# Mutations in a minibinder against UPF0235 protein DD714_01125

The target was the bacterial UPF0235 protein DD714_01125.

Target sequence: MGLHVRVTPRAKRAAVERLADGGLRVRVTQPPEDGRANAAVIELVAAHFGVPRRAVTIVRGAASRQKLIEIRDG

Starting binder sequence: SEIAYHMIVGILYFMHDIEVRLRRGELSVEDLKRLAREFRRRFRDVVEYVRRNPEDAREYAENIREGEEFERELEEAIRRMEREGAQ

In silico complex, binder last:
């Protein structure tokens, strides 16, 4: 299942919230060029849905603030 | 702009939908050709709109680059399927 994510880098604190359009806003403390920013997005999304990190994949937009993720159920 | 944002989001879902169907073996070569034509048409409209506004062009530059790469991947997939069907 695909879910779009709008990333806000350089945030004061990490957070996840639902957007009105059904996607997620994910706030990360890392700057956008930090290689760990994508790992932080994955971790936060996984925590939000209560799934292991390996269930969450960034399938599009890895280098963009506009991403598509896939979450596997099993 | 919000219009550009939604156009980009739509393209992300379209690319993923095509990729999932390809992965599952759900598309004939003719299906893929039809989807590729539709994608190219839609993507062209998105690029044109986004590039009218310098802020949008900067914001979505990487998404546009990814869409351009996807177009090339679709053409390669079509050629591969045509070769396999000719055997």
């Amino acid at each position: 299942m695909g879910l779009h994510v709008r990333v806000t880098p350089r945030a004061k604190r990490a957070a996840v919230e639902r957007l009105a359009d059904g996607g997620l806003r994910v706030r990360v403390t890392q700057p956008p060029e930090d290689g760990r920013a994508n790992a932080a997005v994955i971790e936060l999304v996984a925590a939000h849905f209560g799934v292991p990190r390996r269930a969450v994949t960034i399938v599009r937009g890895a280098a963009s603030r506009q991403k598509l993720i896939e979450i596997r159920d099993g | 702009s919000e219009i550009a944002y939604h156009m980009i989001v739509g393209i992300l879902y379209f690319m993923h939908d095509i990729e999932v169907r390809l992965r599952r073996g759900e598309l004939s070569v003719e299906d893929l050709k039809r989807l590729a034509r539709e994608f190219r048409r839609r993507f062209r409209d998105v690029v044109e709109y986004v590039r009218r506004n310098p802020e949008d062009a900067r914001e979505y530059a990487e998404n546009i680059r990814e869409g351009e790469e996807f177009e090339r991947e679709l053409e390669e997939a079509i050629r591969r399927m045509e070769r396999e069907g000719a055997q």

All structures and binding outcomes came from computational predictions of the interface, not from measurement.

## Step 1. F39H

Binder Phe39, in helix 2, had no consistent contact with the target. As a result of F39H, predicted affinity was neither gained nor lost, and the starting design remained the parent. His39 also stayed off the interface. Elsewhere, two hydrogen bonds to target His4 and the contact between binder Leu12 and target Lys67 disappeared, suggesting that these were dispensable.

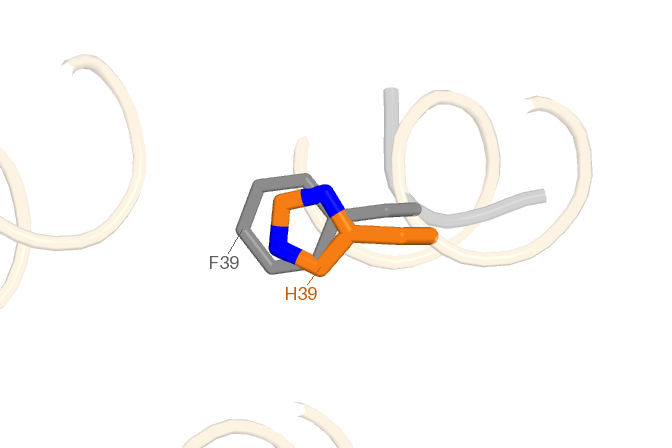
F39H, with the old side chain gray and the new one orange; target residues, blue in close-ups, are too distant to appear here. Here and below, any dashes link polar atoms that lie close in one sampled model; the text goes by what most predictions agree on, which may be fewer bonds.

## Step 2. M15D and H16M

In binder helix 1, Met15 lay against target Arg60, and His16 against target Val59, Leu68 and Glu70. The main finding was that the pair weakened the predicted interaction, and it was discarded. Asp15 formed a salt bridge with Arg60, while Met16 touched target Gly2 and Leu68. The new charge pair may not have repaid the lost packing, although neither mutation was tested alone.

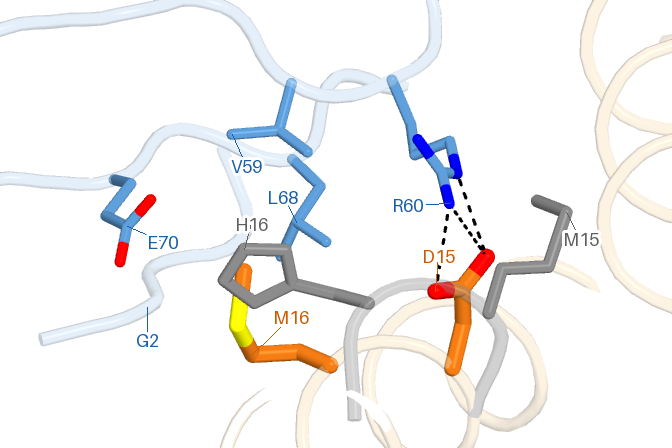
M15D and H16M with target Gly2, Val59, Arg60, Leu68 and Glu70.

## Step 3. V9F

Binder Val9, in helix 1, rested on target His4. Were V9F adopted, the model indicated, the target would be held more weakly, so valine was kept. Phe9 reached target Gln66 and Lys67 as well as His4, but binder Tyr5 and Leu12 both lost their packing against Gln66. The large ring probably gained its contacts by displacing its neighbours.

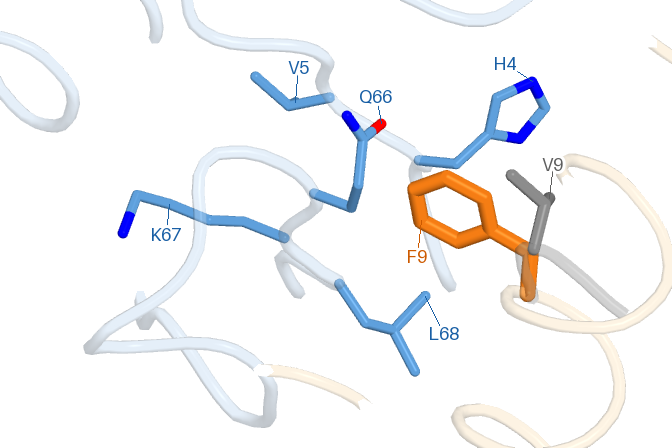
V9F with target His4, Val5, Gln66, Lys67 and Leu68.

## Step 4. D31E

Binder Asp31, in helix 2, made no lasting target contact. Carrying D31E, the binder was predicted to attach with about equal firmness, and the parent stood. Glu31 preserved the charge and likewise did not engage the target. The salt bridge from binder Glu66 to target Arg60 lapsed without evident cost.

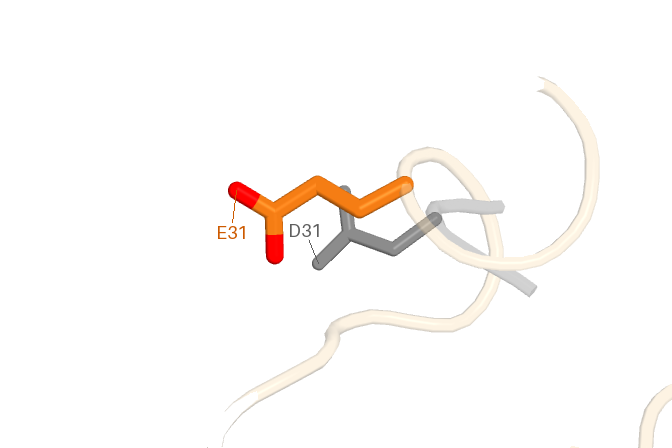
D31E, with no target residue near enough to draw.

## Step 5. E19N and E59A

Binder Glu19, in helix 1, formed a salt bridge with target Arg60. Binder Glu59, in helix 3, paired with target Arg65 and hydrogen-bonded to target Gln66. With both replaced, computed affinity stayed about level, and neither mutation was retained. Asn19 only grazed Arg60, and Ala59 only grazed target Ser64. Both salt bridges may have contributed little, as is common for charge pairs exposed to water.

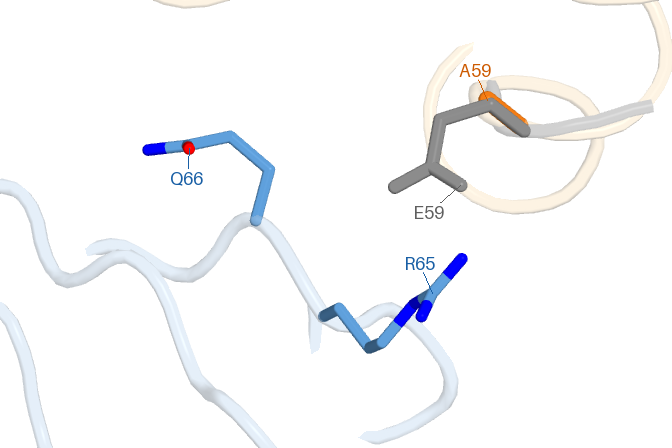
E59A with target Arg65 and Gln66.

## Step 6. V9A

This mutation shortened binder Val9, the helix 1 residue lying on target His4. Following V9A, the binder was predicted to bind far less tightly, and the change was rejected. Ala9 still touched His4, and the shifts elsewhere did not clearly explain so large a loss. Together with V9F, the result suggested a space closely fitted to valine, which alanine underfilled.

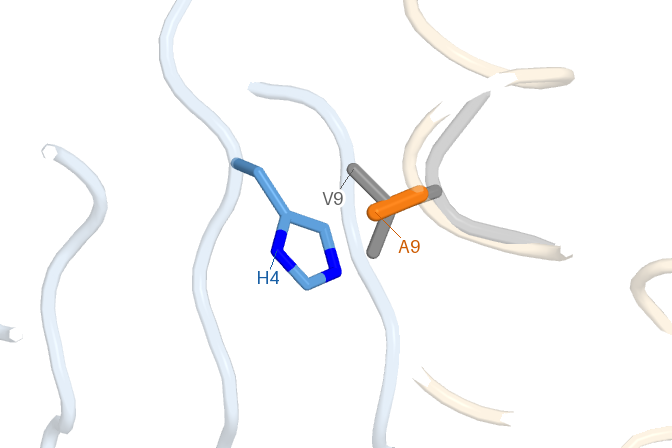
V9A with target His4.

## Step 7. M15L and E62K

Binder Met15 contacted target Arg60, and binder Glu62, in helix 3, lay against the target loop at Ala63 and Ser64. As a result of the two mutations, predicted affinity fell, and the parent was kept. Leu15 still met Arg60, whereas Lys62 retained only Ala63. Either a poorer fit of branched leucine or a positive charge near this arginine-bearing surface could have been responsible.

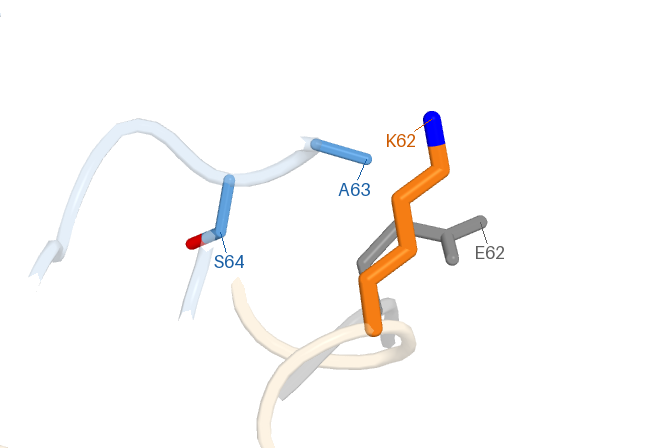
E62K with target Ala63 and Ser64.

## Step 8. Y5H and E59I

Binder Tyr5, in helix 1, hydrogen-bonded to target His4 and Asp21 and leaned on target Arg6 and Gln66. Binder Glu59 engaged target Arg65 and Gln66. The key result was that the pair greatly weakened the modelled interaction, and it was dropped.

His5 touched Arg6 and hydrogen-bonded to Gln66 but no longer reached His4 or Asp21, while Ile59 merely brushed target Ser64. Because removal of Glu59 had been tolerated in step 5, the smaller ring at position 5 was the likelier cause, though a penalty from isoleucine could not be excluded.

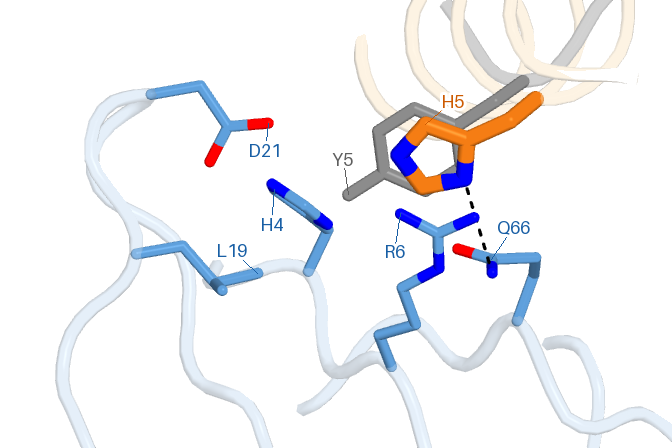
Y5H with target His4, Arg6, Leu19, Asp21 and Gln66.

## Step 9. V9F and E62G

Binder Val9 sat on target His4, and binder Glu62 on target Ala63 and Ser64. If these mutations were adopted, the target was expected to be held more weakly, so neither went forward. Phe9 again spread onto target Gln66 and Lys67 at the expense of binder Tyr5 and Leu12, and Gly62 scarcely reached Ser64. The crowding inferred in step 3 could account for the loss, leaving the effect of glycine unresolved.

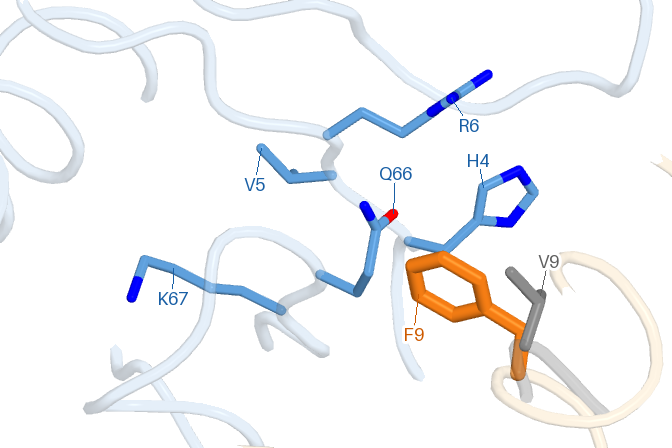
V9F with target His4, Val5, Arg6, Gln66 and Lys67.

## Step 10. E66Q

Binder Glu66, in helix 3, lay along target Arg60, formed a salt bridge with it and hydrogen-bonded to the backbone of target Gly61. Carrying E66Q, the binder was predicted to attach less firmly, and the parent remained. Gln66 kept only the backbone bond. Since the salt bridge had lapsed harmlessly in step 4, a negative charge in this region may have mattered more than that particular pairing.

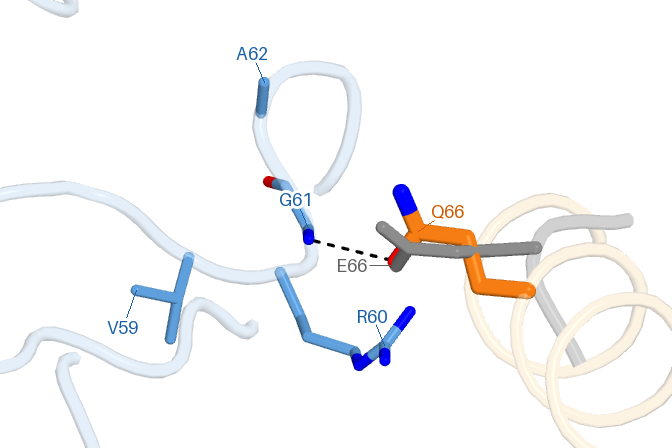
E66Q with target Val59, Arg60, Gly61 and Ala62.

## Step 11. H6S

Binder His6, in helix 1, made only glancing contact with target Asp21. With serine in its place, expected affinity stayed roughly where it was, and the mutation was not taken up. Ser6 had no persistent target contact, consistent with a peripheral position that contributed little.

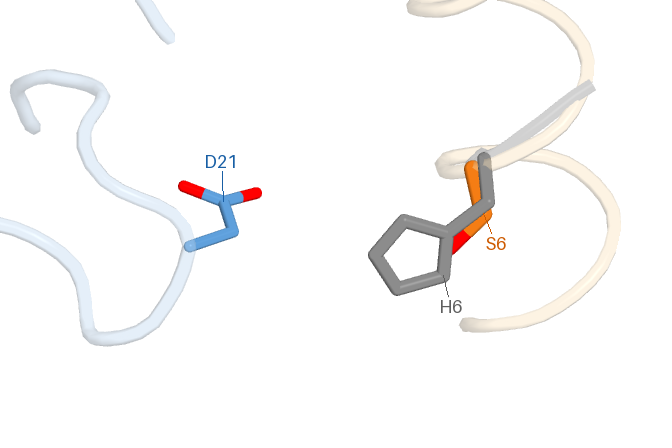
H6S with target Asp21.

## Step 12. Y5F and H16F

Binder Tyr5 hydrogen-bonded to target His4 and Asp21 and touched target Arg6 and Gln66, while binder His16 covered target Val59, Leu68 and Glu70. Following both mutations, the binder was predicted to bind about as tightly as the parent, which was retained.

Phe5 packed against His4, Arg6 and Gln66 but lacked the hydroxyl needed for hydrogen bonding. Phe16 kept the histidine's partners and added target Met1 and Gly2. Both mutations might have been neutral, or a gain at one site might have cancelled a loss at the other.

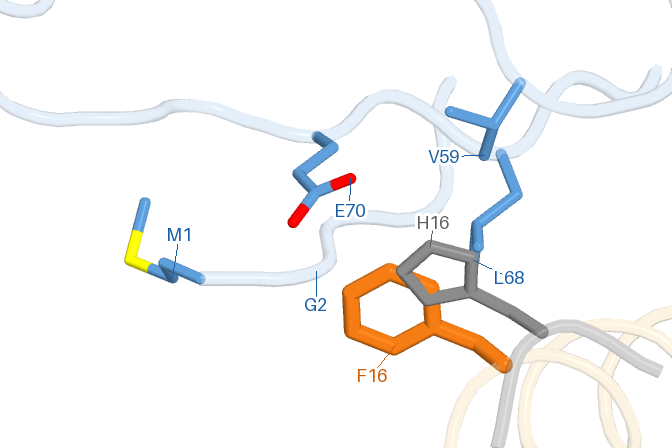
H16F with target Met1, Gly2, Val59, Leu68 and Glu70.

## Step 13. E19Q

Binder Glu19 was salt-bridged to target Arg60. The point to note about E19Q was that it left the predicted interaction essentially alone, and the parent was unchanged. Gln19 hydrogen-bonded to Arg60 instead. As in step 5, the charge at this position appeared unnecessary.

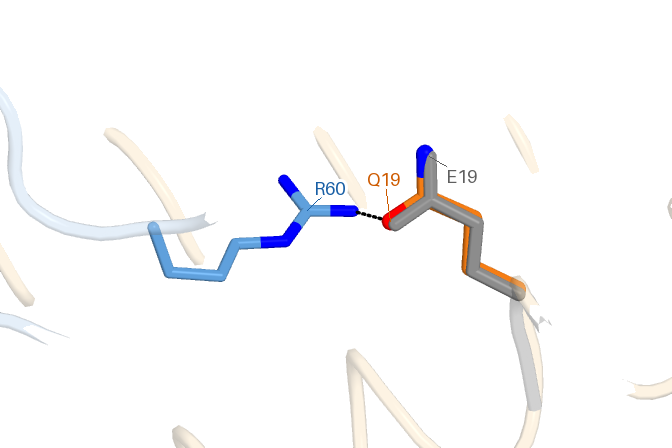
E19Q with target Arg60.

## Step 14. N63Q

Binder Asn63, in helix 3, hydrogen-bonded to target Ser64 and to the backbone of target Gln66. Were N63Q adopted, the target would be held more weakly according to the prediction, so asparagine stayed. Gln63 made the same bonds, but binder Leu12 lost contact with target Gln66 and Lys67. Accommodating the extra methylene may have disturbed the adjacent packing.

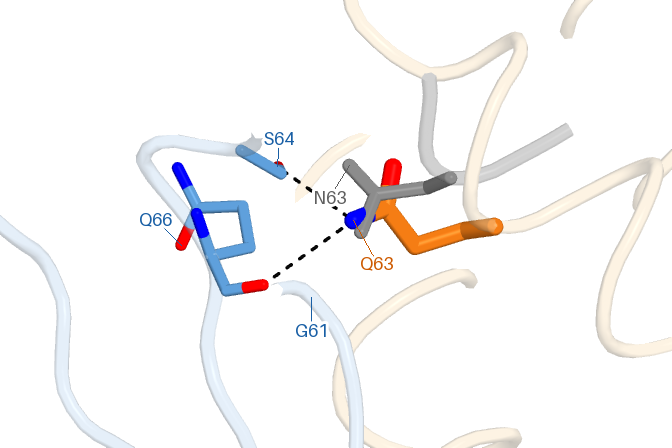
N63Q with target Gly61, Ser64 and Gln66.

## Step 15. H16F

Binder His16 lay across the target strands at Val59, Leu68 and Glu70. Carrying H16F alone, the binder was predicted to attach more firmly, and this design became the parent. Phe16 kept Leu68 and Glu70, gave up Val59 and reached target Met1 and Gly2. Binder Leu12 also gained contact with Leu68.

The larger, nonpolar ring probably suited this largely hydrophobic patch better than imidazole, which is costlier to remove from water. By comparison, Y5F appeared to have offset this benefit in step 12.

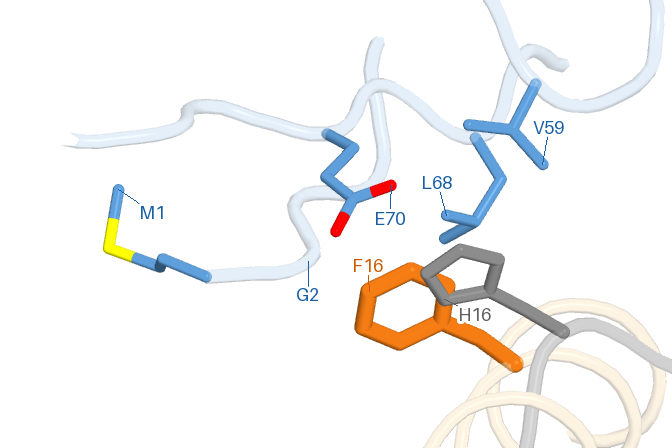
H16F with target Met1, Gly2, Val59, Leu68 and Glu70.

## Step 16. E62P and E66D

In the new parent, binder Glu62 touched target Ala63 and Ser64, while binder Glu66 lay against target Arg60 and hydrogen-bonded to the target Gly61 backbone. With both mutations, predicted affinity increased, and the pair was carried forward alongside H16F.

Pro62 kept both loop contacts, Asp66 kept only the backbone bond, and binder Leu12 regained target Lys67. Proline may have restrained the binder beside the loop, and aspartate preserved the negative charge on a shorter, less mobile side chain. Their contributions could not be separated.

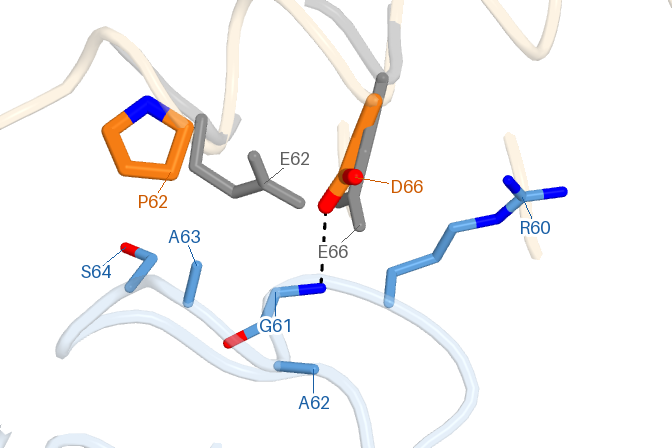
E62P and E66D with target Arg60, Gly61, Ala62, Ala63 and Ser64.

## Step 17. M15Q

Binder Met15 still rested against target Arg60. As a result of M15Q, predicted affinity declined, and methionine was retained. Gln15 made only marginal contact with Arg60. Flexible, nonpolar methionine probably fitted along the arginine's aliphatic stem better than a polar amide of similar length.

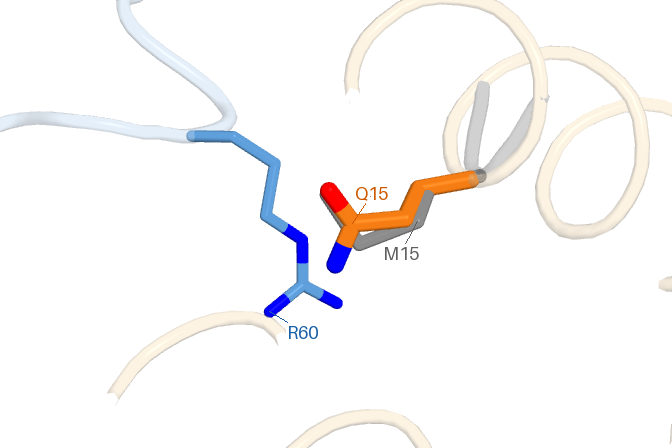
M15Q with target Arg60.

## Step 18. D45A and E55D

Binder Asp45, in helix 2, and Glu55, in helix 3, had no regular partners on the target. The main observation was that the pair left the computed interaction much as it was, and neither mutation was adopted. Ala45 and Asp55 also stayed clear of the interface, which probably explained the tolerance.

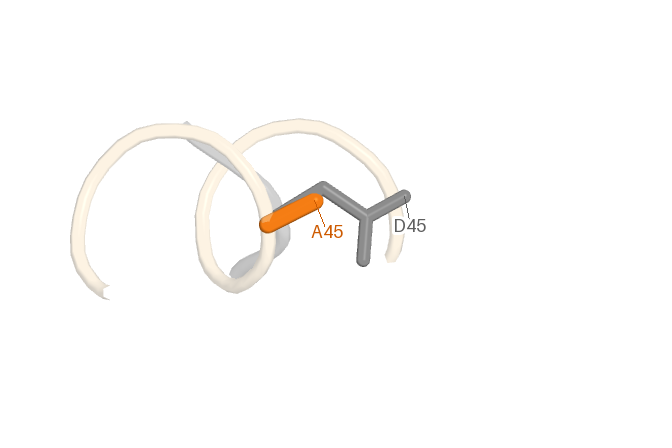
D45A, with no target residue within drawing range.

## Step 19. M15Q and P54E

Binder Met15 contacted target Arg60, whereas binder Pro54, in helix 3, had no stable target contact. Following both mutations, the binder was predicted to bind less tightly, and the parent stood. Gln15 again hardly met Arg60, and Glu54 found no target partner. Given step 17, lost methionine packing was the simplest explanation.

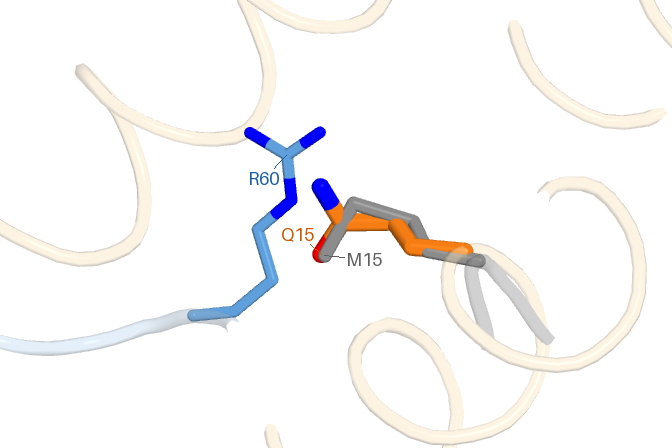
M15Q with target Arg60.

## Final design and the target's preferences

The best design was that of step 16, which carried H16F, E62P and E66D. It was predicted to bind far better than the starting design, and its interface was modelled with confidence.

Final binder sequence: SEIAYHMIVGILYFMFDIEVRLRRGELSVEDLKRLAREFRRRFRDVVEYVRRNPEDAREYAPNIRDGEEFERELEEAIRRMEREGAQ

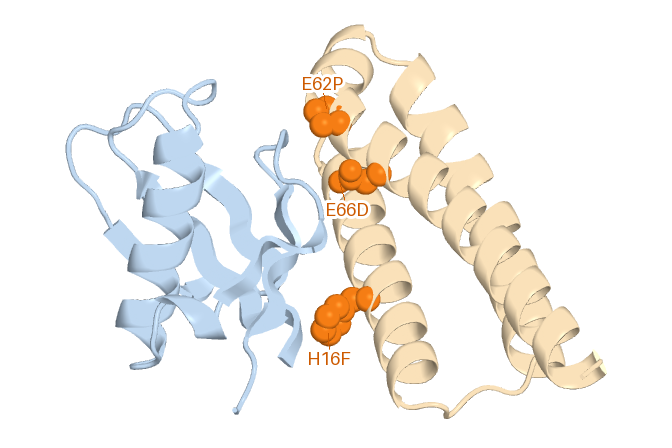
The final complex, with the target pale blue, the binder pale orange and the side chains that differ from the start as orange spheres.

On binder helix 1, the predictions favored closely fitted nonpolar and aromatic side chains against the target strands. These were Tyr5 over target His4, Arg6 and Gln66, Val9 on target His4, Met15 along target Arg60, and Phe16 on target Met1, Gly2, Leu68 and Glu70. Binder Leu12 and Tyr13 also packed here, the latter bonding to the target His4 backbone, but neither was varied.

On binder helix 3, they favored compact residues facing the target loop: Asn63 for hydrogen bonds to target Ser64 and the Gln66 backbone, and an acidic residue at position 66 beside target Gly61, best as Asp66 in combination with Pro62.

The predictions disfavored a much larger or smaller residue at binder position 9 and glutamine at positions 15, 63 or 66. Replacing Tyr5 also appeared costly, although it was only changed in pairs. The salt bridges of binder Glu19 and Glu59 seemed optional, and mutations confined to positions off the interface brought no predicted benefit.